The starting design is a nanobody that sits with all three of its CDR loops against a low molecular weight protein tyrosine phosphatase family protein from Betaproteobacteria. Every structure and outcome here is a model's prediction, and none comes from an assay.

Target: MPTDLINVLFICGKNRWRSQTAEQMFAGHPDIACASASLSHDVDVAVTGELLEWAELIFVMEPEHKDKLSDRFKDHLRGKRVVCLGILDHYKYMDPALVKLLRIKVPPHLPGGGQVY

Starting nanobody: QVQLQESGGGLVQAGGSLRLSCAASGHTRNVLIVGWFRQAPGKEREFVGAIERFEGSTSYADSVKDRFTISRDNAKNTVYLEMNNLKPEDTAVYYCAASRSLSAGIPEPSGYHYWGQGTQVTVSS

In silico complex, binder last:
């Protein structure tokens, strides 16, 4: 099975609750490697150019996040697929409602037609 | 596929030092965390410490904190475990493991997707 996994990065704006939830949910997916980060500097994992160069598929939670990402890191986004999930900052880490939204919104963009089993 | 190979184990007297290496090959760009675990006979596999790929942040089990140091050489795809002031209770088979999920300080073996074969460290009193 020599095909490389797809490198997936989940990004939040202020905290990492939405992105870290997504990372945890999809960590076992057979066809991806995944990470999460925040656009805020006051977090344990902040977005960096190196992390963006590593990523092949990037999920942001809100359109504002895509704008901020482009403003700060435009050269690192060239050729990258960036998907906005439309998930507002209403959830704590692993909130069941957030898990339900991520289970619906993320898999259609992943290899293998979005199956998470 | 990622293959991990530990080396550097052996016999050492209490108070001594060893450096273990974990060389990675294959699809290594998917590896985001490298962790060290150890297992003494008849015991569960125990977390020792981990290093993340990008910023190089490290975490350690309390039992080895201040005595063990994890470092890396990205050009060689190799992670090191420097063990100082070794004690007989450090005697174990040491395993390196790799995760394709970026979570600093993962202590659970189930969070790791690839495992090495192990290298024996024996600390004599």
């Amino acid at each position: 099975m020599p095909t490389d996994l797809i490198n997936v990065l989940f990004i939040c704006g202020k905290n990492r609750w939405r992105s870290q939830t997504a990372e945890q949910m999809f960590a076992g997916h057979p066809d991806i490697a995944c990470a999460s980060a925040s656009l805020s500097h006051d977090v344990d994992v902040a977005v960096t150019g190196e992390l963006l160069e590593w990523a092949e598929l990037i999920f942001v939670m809100e359109p504002e996040h895509k704008d901020k990402l482009s403003d700060r890191f435009k050269d690192h986004l060239r050729g990258k697929r960036v998907v906005c999930l439309g998930i507002l900052d209403h959830y704590k880490y692993m909130d069941p409602a957030l898990v339900k939204l991520l289970r619906i919104k993320v898999p259609p963009h992943l290899p293998g037609g979005g199956q998470v089993y | 596929q990622v293959q991990l190979q530990e080396s550097g184990g052996g016999l050492v007297q209490a108070g001594g030092s060893l450096r273990l290496s974990c060389a990675a090959s294959g699809h290594t760009r998917n590896v985001l965390i490298v962790g060290w675990f150890r297992q003494a006979p008849g015991k569960e596999r125990e977390f020792v410490g981990a290093i993340e790929r990008f910023e190089g942040s490290t975490s350690y089990a309390d039992s080895v904190k201040d005595r063990f140091t994890i470092s890396r050489d990205n050009a060689k795809n190799t992670v090191y475990l420097e063990m100082n002031n070794l004690k007989p209770e450090d005697t174990a088979v040491y395993y390196c493991a790799a995760s394709r999920s970026l979570s600093a300080g993962i202590p659970e073996p189930s969070g790791y997707h690839y495992w090495g074969q192990g290298t024996q460290v024996t600390v004599s009193s």

Residues are numbered sequentially along each chain, without an antibody numbering scheme. CDR1 lies by the target's Asp4, Leu5 and Trp54, and CDR2 rests on the helix carrying that tryptophan. CDR3 pairs its backbone with the target's strand at Cys34 and hydrogen bonds to Glu23 on a neighbouring helix. Each mutant is made from, and compared with, the best design so far, called the incumbent.

How does predicted binding shift, if at all, with Leu32Ser, which replaces a CDR1 leucine resting against the target's Trp54? It shifts sharply downward, and the model cannot place the binder reliably. A small polar serine probably leaves uncovered the aromatic surface that leucine buries.

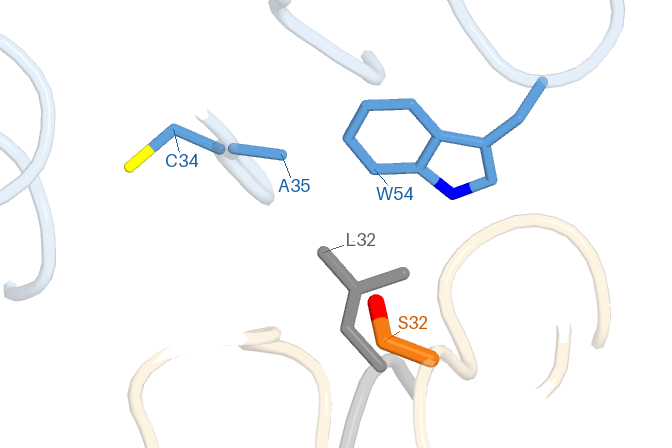
Leu32Ser near the target's Cys34, Ala35 and Trp54, with the old side chain gray, the new one orange and target residues blue. Dashes in these pictures mark polar contacts in a single prediction; a bond that most other predictions lack is treated as absent in the text.

A colleague expects Glu55His + Ser57Arg, at two CDR2 positions with no steady target contact, to bind more poorly than the incumbent. Is that so? No, it is predicted to bind more strongly, and it becomes the incumbent. His55 hydrogen bonds to the backbone of the target's Ala46, Arg57 forms a salt bridge with Asp44, and both lean on Val45. Losing a negative charge and gaining a positive one plausibly suits this acidic loop, though neither swap can be credited alone.

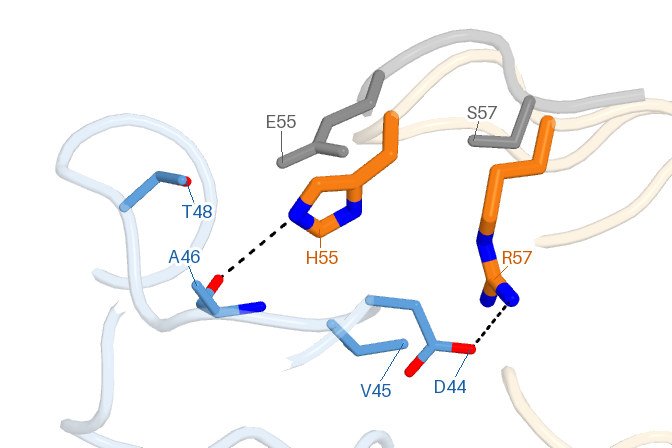
Glu55His + Ser57Arg beside the target's Asp44, Val45 and Ala46.

The binder's Phe54, in CDR2, nestles against the target's Glu50, Leu51 and Trp54. What does Phe54Val do to recognition? Predicted recognition suffers badly, with no dependable docking. Valine is hydrophobic too, but is probably too short to cover the helix face as the ring does.

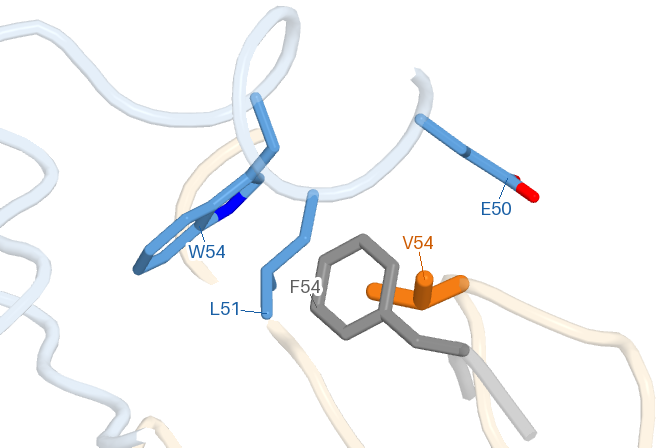
Phe54Val facing the target's Glu50, Leu51 and Trp54.

In CDR3, Leu102 touches the target's Ala35 while its backbone hydrogen bonds to Glu23 and Cys34. With Leu102Trp, is binding tightened or loosened? Loosened, according to the prediction. Tryptophan keeps the Glu23 bond and the Ala35 contact and reaches Ser36 and Val45, but the backbone pairing with Cys34 disappears. The bulky ring may push the loop off the strand, at a cost the extra contacts do not repay.

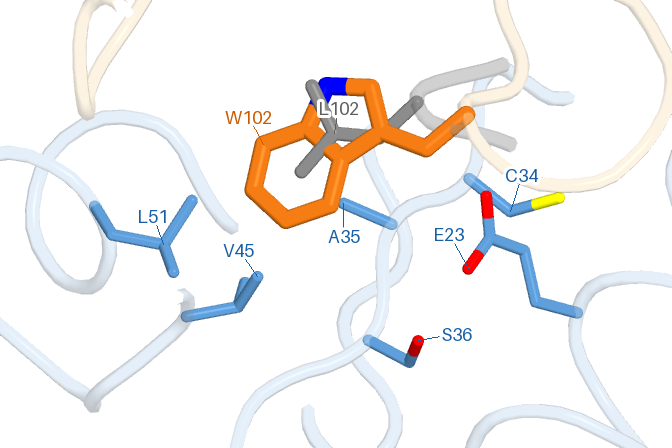
Leu102Trp among the target's Glu23, Cys34, Ala35, Ser36 and Val45.

Leu32Arg + Arg100Lys replaces the leucine on the target's Trp54 and a CDR3 arginine that touches the target's Ala33 and hydrogen bonds to the backbone of His29, Ile32 and Cys34. Which way does predicted binding move? Steeply downward, and no trustworthy arrangement emerges. A charge at position 32 may disrupt the hydrophobic contact, and lysine lacks arginine's broad spread of hydrogen bond donors. Either swap or both could be responsible.

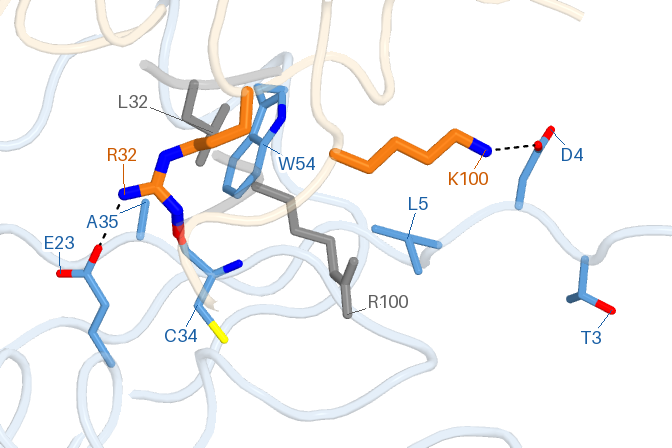
Leu32Arg + Arg100Lys near the target's Leu5, Cys34, Ala35 and Trp54.

Is my colleague justified in expecting poorer binding from Arg100Phe, which alters only that arginine bonded to the target's backbone? Yes, predicted binding is weaker. Phenylalanine lies against the target's Leu5 and Ala33 and keeps the Cys34 pairing, but cannot donate hydrogen bonds to His29 or Ile32, which is the likely cost. The binder's His113 also loses its bond to the backbone of the target's Ala27, while its Asn30 gains one to the target's Asn7.

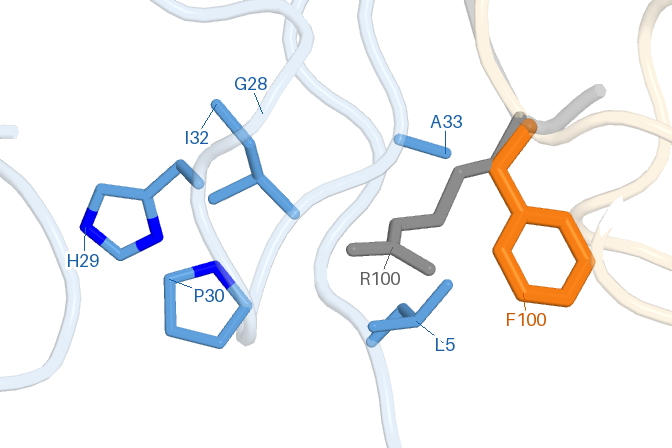
Arg100Phe beside the target's Leu5, His29, Ile32 and Ala33.

Could you help me understand the effect of Asn30Tyr, at a CDR1 residue that touches the target's Leu5? Predicted recognition improves, and this mutant takes over as incumbent. Tyrosine spreads across the target's Asp4 and Leu5 and hydrogen bonds to the Leu5 backbone. That fuller coverage seems to outweigh the loss of contact between the binder's Arg29 and the target's Trp54.

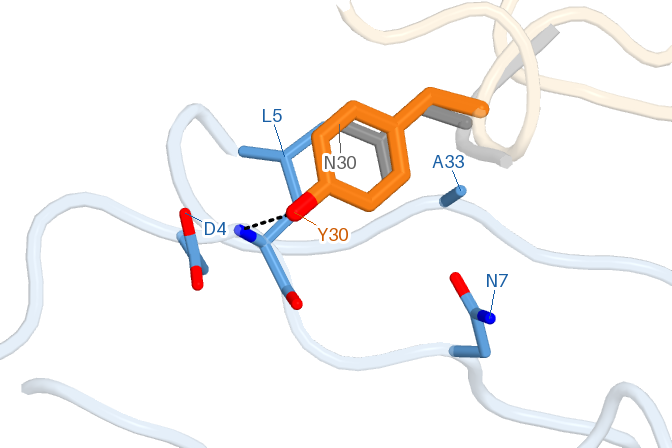
Asn30Tyr next to the target's Asp4, Leu5 and Asn7.

Ser101 in CDR3 hydrogen bonds to the target's Glu23 and touches Ala27. Does Ser101Ala tighten or loosen binding? Seemingly neither, in the model, so the incumbent stays. Alanine keeps the Ala27 contact, and the backbone of the binder's Ala104 picks up a bond to Glu23, perhaps making up for the missing hydroxyl.

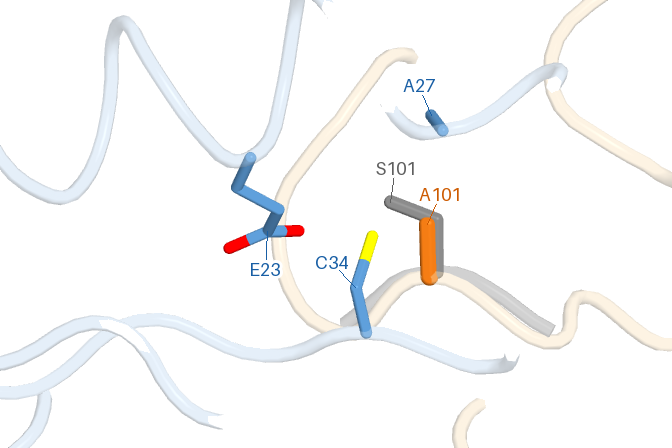
Ser101Ala by the target's Glu23, Ala27 and Cys34.

Tyr30Asn + Ser103Thr removes the ring on the target's Asp4 and Leu5, and changes a CDR3 serine that hydrogen bonds to Arg16 and, through its backbone, to Glu23. How does predicted binding shift? It shifts downward. Asn30 keeps only a touch on Leu5, and Thr103 engages Glu23 more fully but loses Arg16. The binder's Arg29 returns to the target's Trp54, while its Arg57 no longer lies against Asp44 and Val45. Undoing the helpful tyrosine is a likely cause, and threonine's own effect is unresolved.

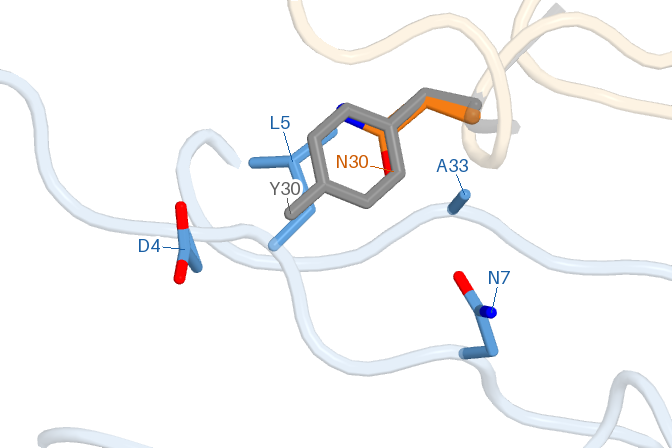
Tyr30Asn near the target's Asp4, Leu5 and Asn7.

Arg100Trp + Leu102Ile changes both CDR3 residues that pair with the target's Cys34, one also bonded to His29 and Ile32, the other touching Ala35. Does it bind more poorly, as my colleague thinks? Yes, far more poorly in the prediction, which finds no settled position for the binder. Tryptophan cannot reproduce arginine's bonds, and isoleucine's branch near the backbone may crowd the pairing, but their effects cannot be separated.

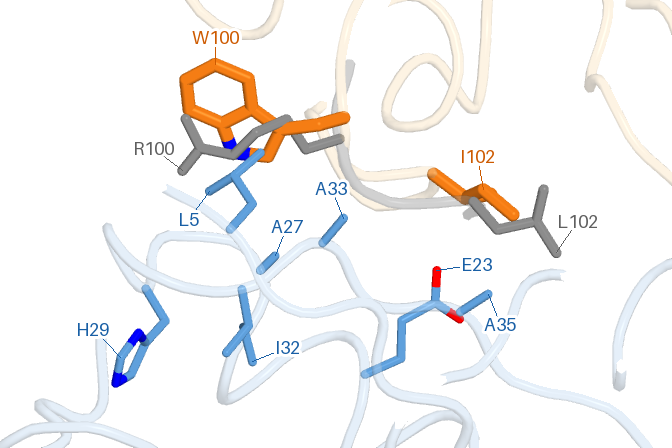
Arg100Trp + Leu102Ile near the target's Glu23, His29, Ile32, Ala33 and Ala35.

What becomes of recognition with Arg100Val, a much shorter residue where arginine touches the target's Leu5 and Ala33 and reaches the backbone of His29 and Ile32? It is predicted to suffer. Valine preserves the hydrophobic contacts and the Cys34 pairing, and the binder's Leu32 and Ser103 add contacts elsewhere. As with phenylalanine, the bonds to His29 and Ile32 are gone, which suggests that a nonpolar side chain of either size does only part of the job.

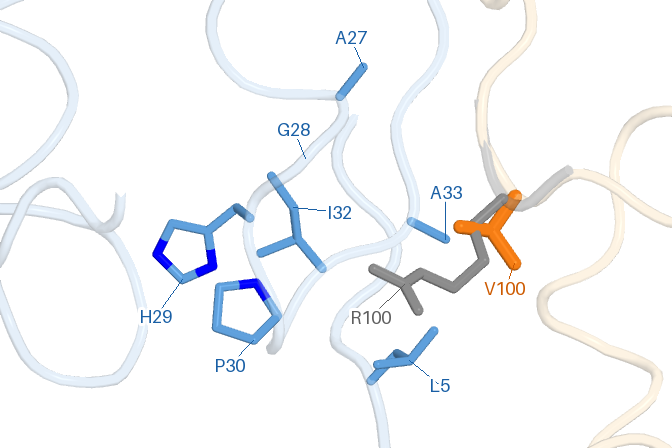
Arg100Val beside the target's Leu5, His29, Ile32 and Ala33.

With Tyr30Lys + Ser103Ala, replacing the ring on the target's Asp4 and Leu5 and the hydroxyl bonded to Arg16, is binding tightened or loosened? Greatly loosened, by the look of the prediction, and the binder's placement becomes uncertain. Lysine might complement Asp4 but offers no flat surface, and alanine has no hydroxyl. Either loss could contribute.

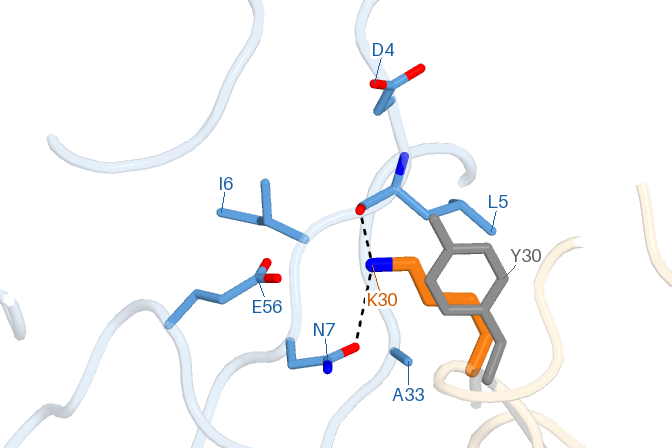
Tyr30Lys near the target's Asp4, Leu5, Asn7 and Ala33.

Arg100His + Ala104Thr changes the arginine bonded to the target's His29 and Ile32, along with a CDR3 alanine that only grazes Glu23, Gln24 and Ala27. Does predicted binding shift? Yes, downward. His100 retains the contacts with Leu5, Ala33 and Cys34 but makes neither of those bonds, probably for lack of reach. Thr104 merely brushes Ala27, and the binder's Tyr30 gains a bond to the target's Asp4. The result fits the other swaps at position 100, though threonine may share the blame.

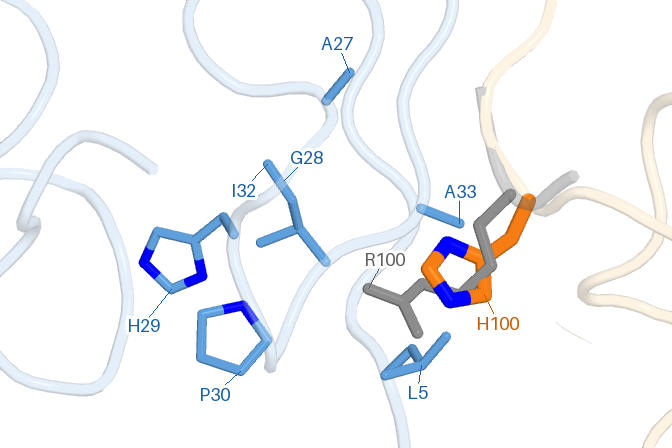
Arg100His beside the target's Leu5, His29, Ile32 and Ala33.

My colleague suspects that Leu32Trp, which enlarges the side chain on the target's Trp54, weakens binding. Does the model agree? It does: predicted binding falls sharply, and the complex has no reliable geometry. Since serine also fares badly, the site probably needs a hydrophobic side chain of about leucine's size.

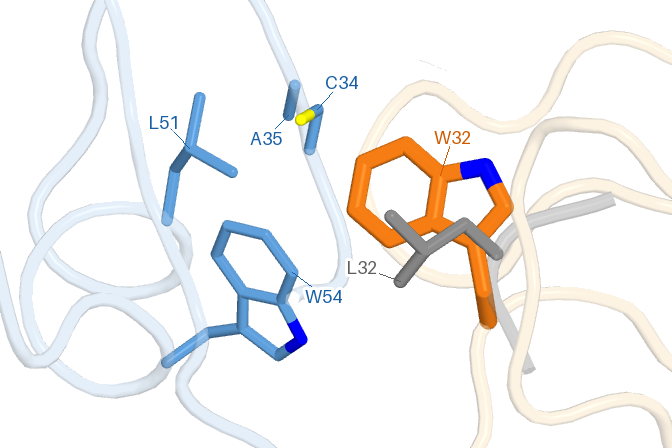
Leu32Trp among the target's Cys34, Ala35, Leu51 and Trp54.

How is recognition affected by Arg57Gln + Ser101Asp, where the arginine lies on the target's Asp44 and Val45 and the serine bonds to Glu23? Predicted recognition suffers heavily, leaving no credible docked structure. Glutamine removes a positive charge near Asp44, and aspartate puts a negative one by Glu23. Because alanine is tolerated at position 101, repulsion is a likelier problem there than losing serine, although the swap at 57 may matter too.

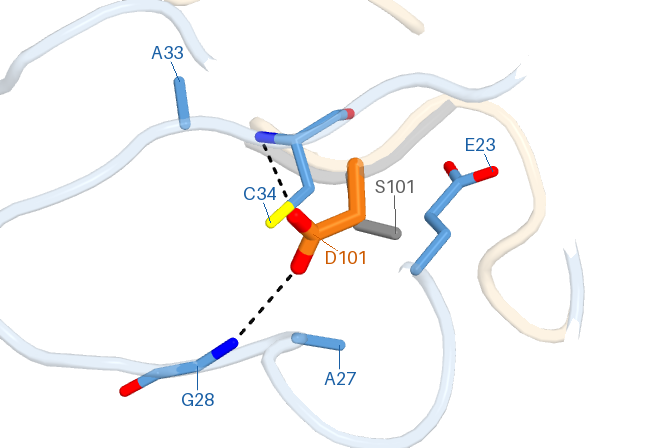
Ser101Asp by the target's Glu23, Ala27 and Cys34.

Ile33Ala + Ser103Thr trims a CDR1 residue with no steady target contact and changes the serine bonded to the target's Arg16 and Glu23. Is binding tightened or loosened? Tightened, in the model, making this the new incumbent. Thr103 keeps both bonds and adds a side-chain bond to Glu23. The binder's Ala104 now engages Glu23 too, and its Leu32 touches the target's Cys34. The binder's Ala33 still makes no steady contact, but may give the loops room to settle. Threonine also appears in the weaker mutant with Tyr30Asn, so the credit belongs to the pair.

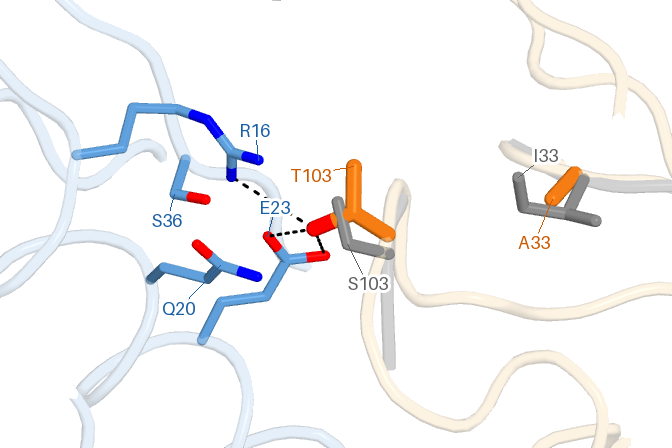
Ile33Ala + Ser103Thr with the target's Arg16, Gln20, Glu23 and Ser36.

The best design overall carries Asn30Tyr + Ile33Ala + Glu55His + Ser57Arg + Ser103Thr. It has a confidently modelled interface and is predicted to bind far better than the starting nanobody.

Final nanobody: QVQLQESGGGLVQAGGSLRLSCAASGHTRYVLAVGWFRQAPGKEREFVGAIERFHGRTSYADSVKDRFTISRDNAKNTVYLEMNNLKPEDTAVYYCAASRSLTAGIPEPSGYHYWGQGTQVTVSS

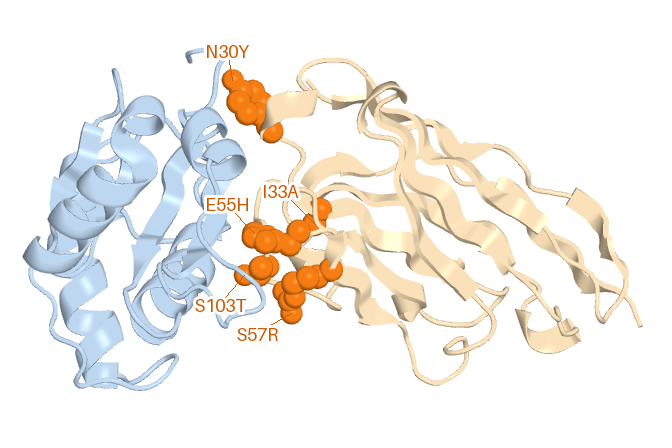
The final complex, with the target pale blue, the binder pale orange and the side chains that differ from the start as orange spheres.

The predictions favor a binder that covers the target's Trp54 patch with leucine at position 32 and phenylalanine at 54, and lays a tyrosine at 30 over the target's Asp4 and Leu5. In CDR3 they favor keeping the backbone paired with the target's Cys34, with leucine at 102 and arginine at 100, whose long side chain can donate hydrogen bonds to the target's backbone around His29. Near the target's Glu23, position 101 accepts serine or alanine, and threonine at 103 does well in combination with alanine at 33. Histidine at 55 and arginine at 57 together extend the interface onto the target's loop from Asp44 to Ala46.

The modelled outcomes argue against a much smaller or larger residue at binder position 32, a short one at 54, a bulky one at 102, and replacing Arg100. With less certainty, since the evidence comes from paired swaps, they also discourage a charge at 32 and an acidic side chain facing the target's Glu23 or Asp44.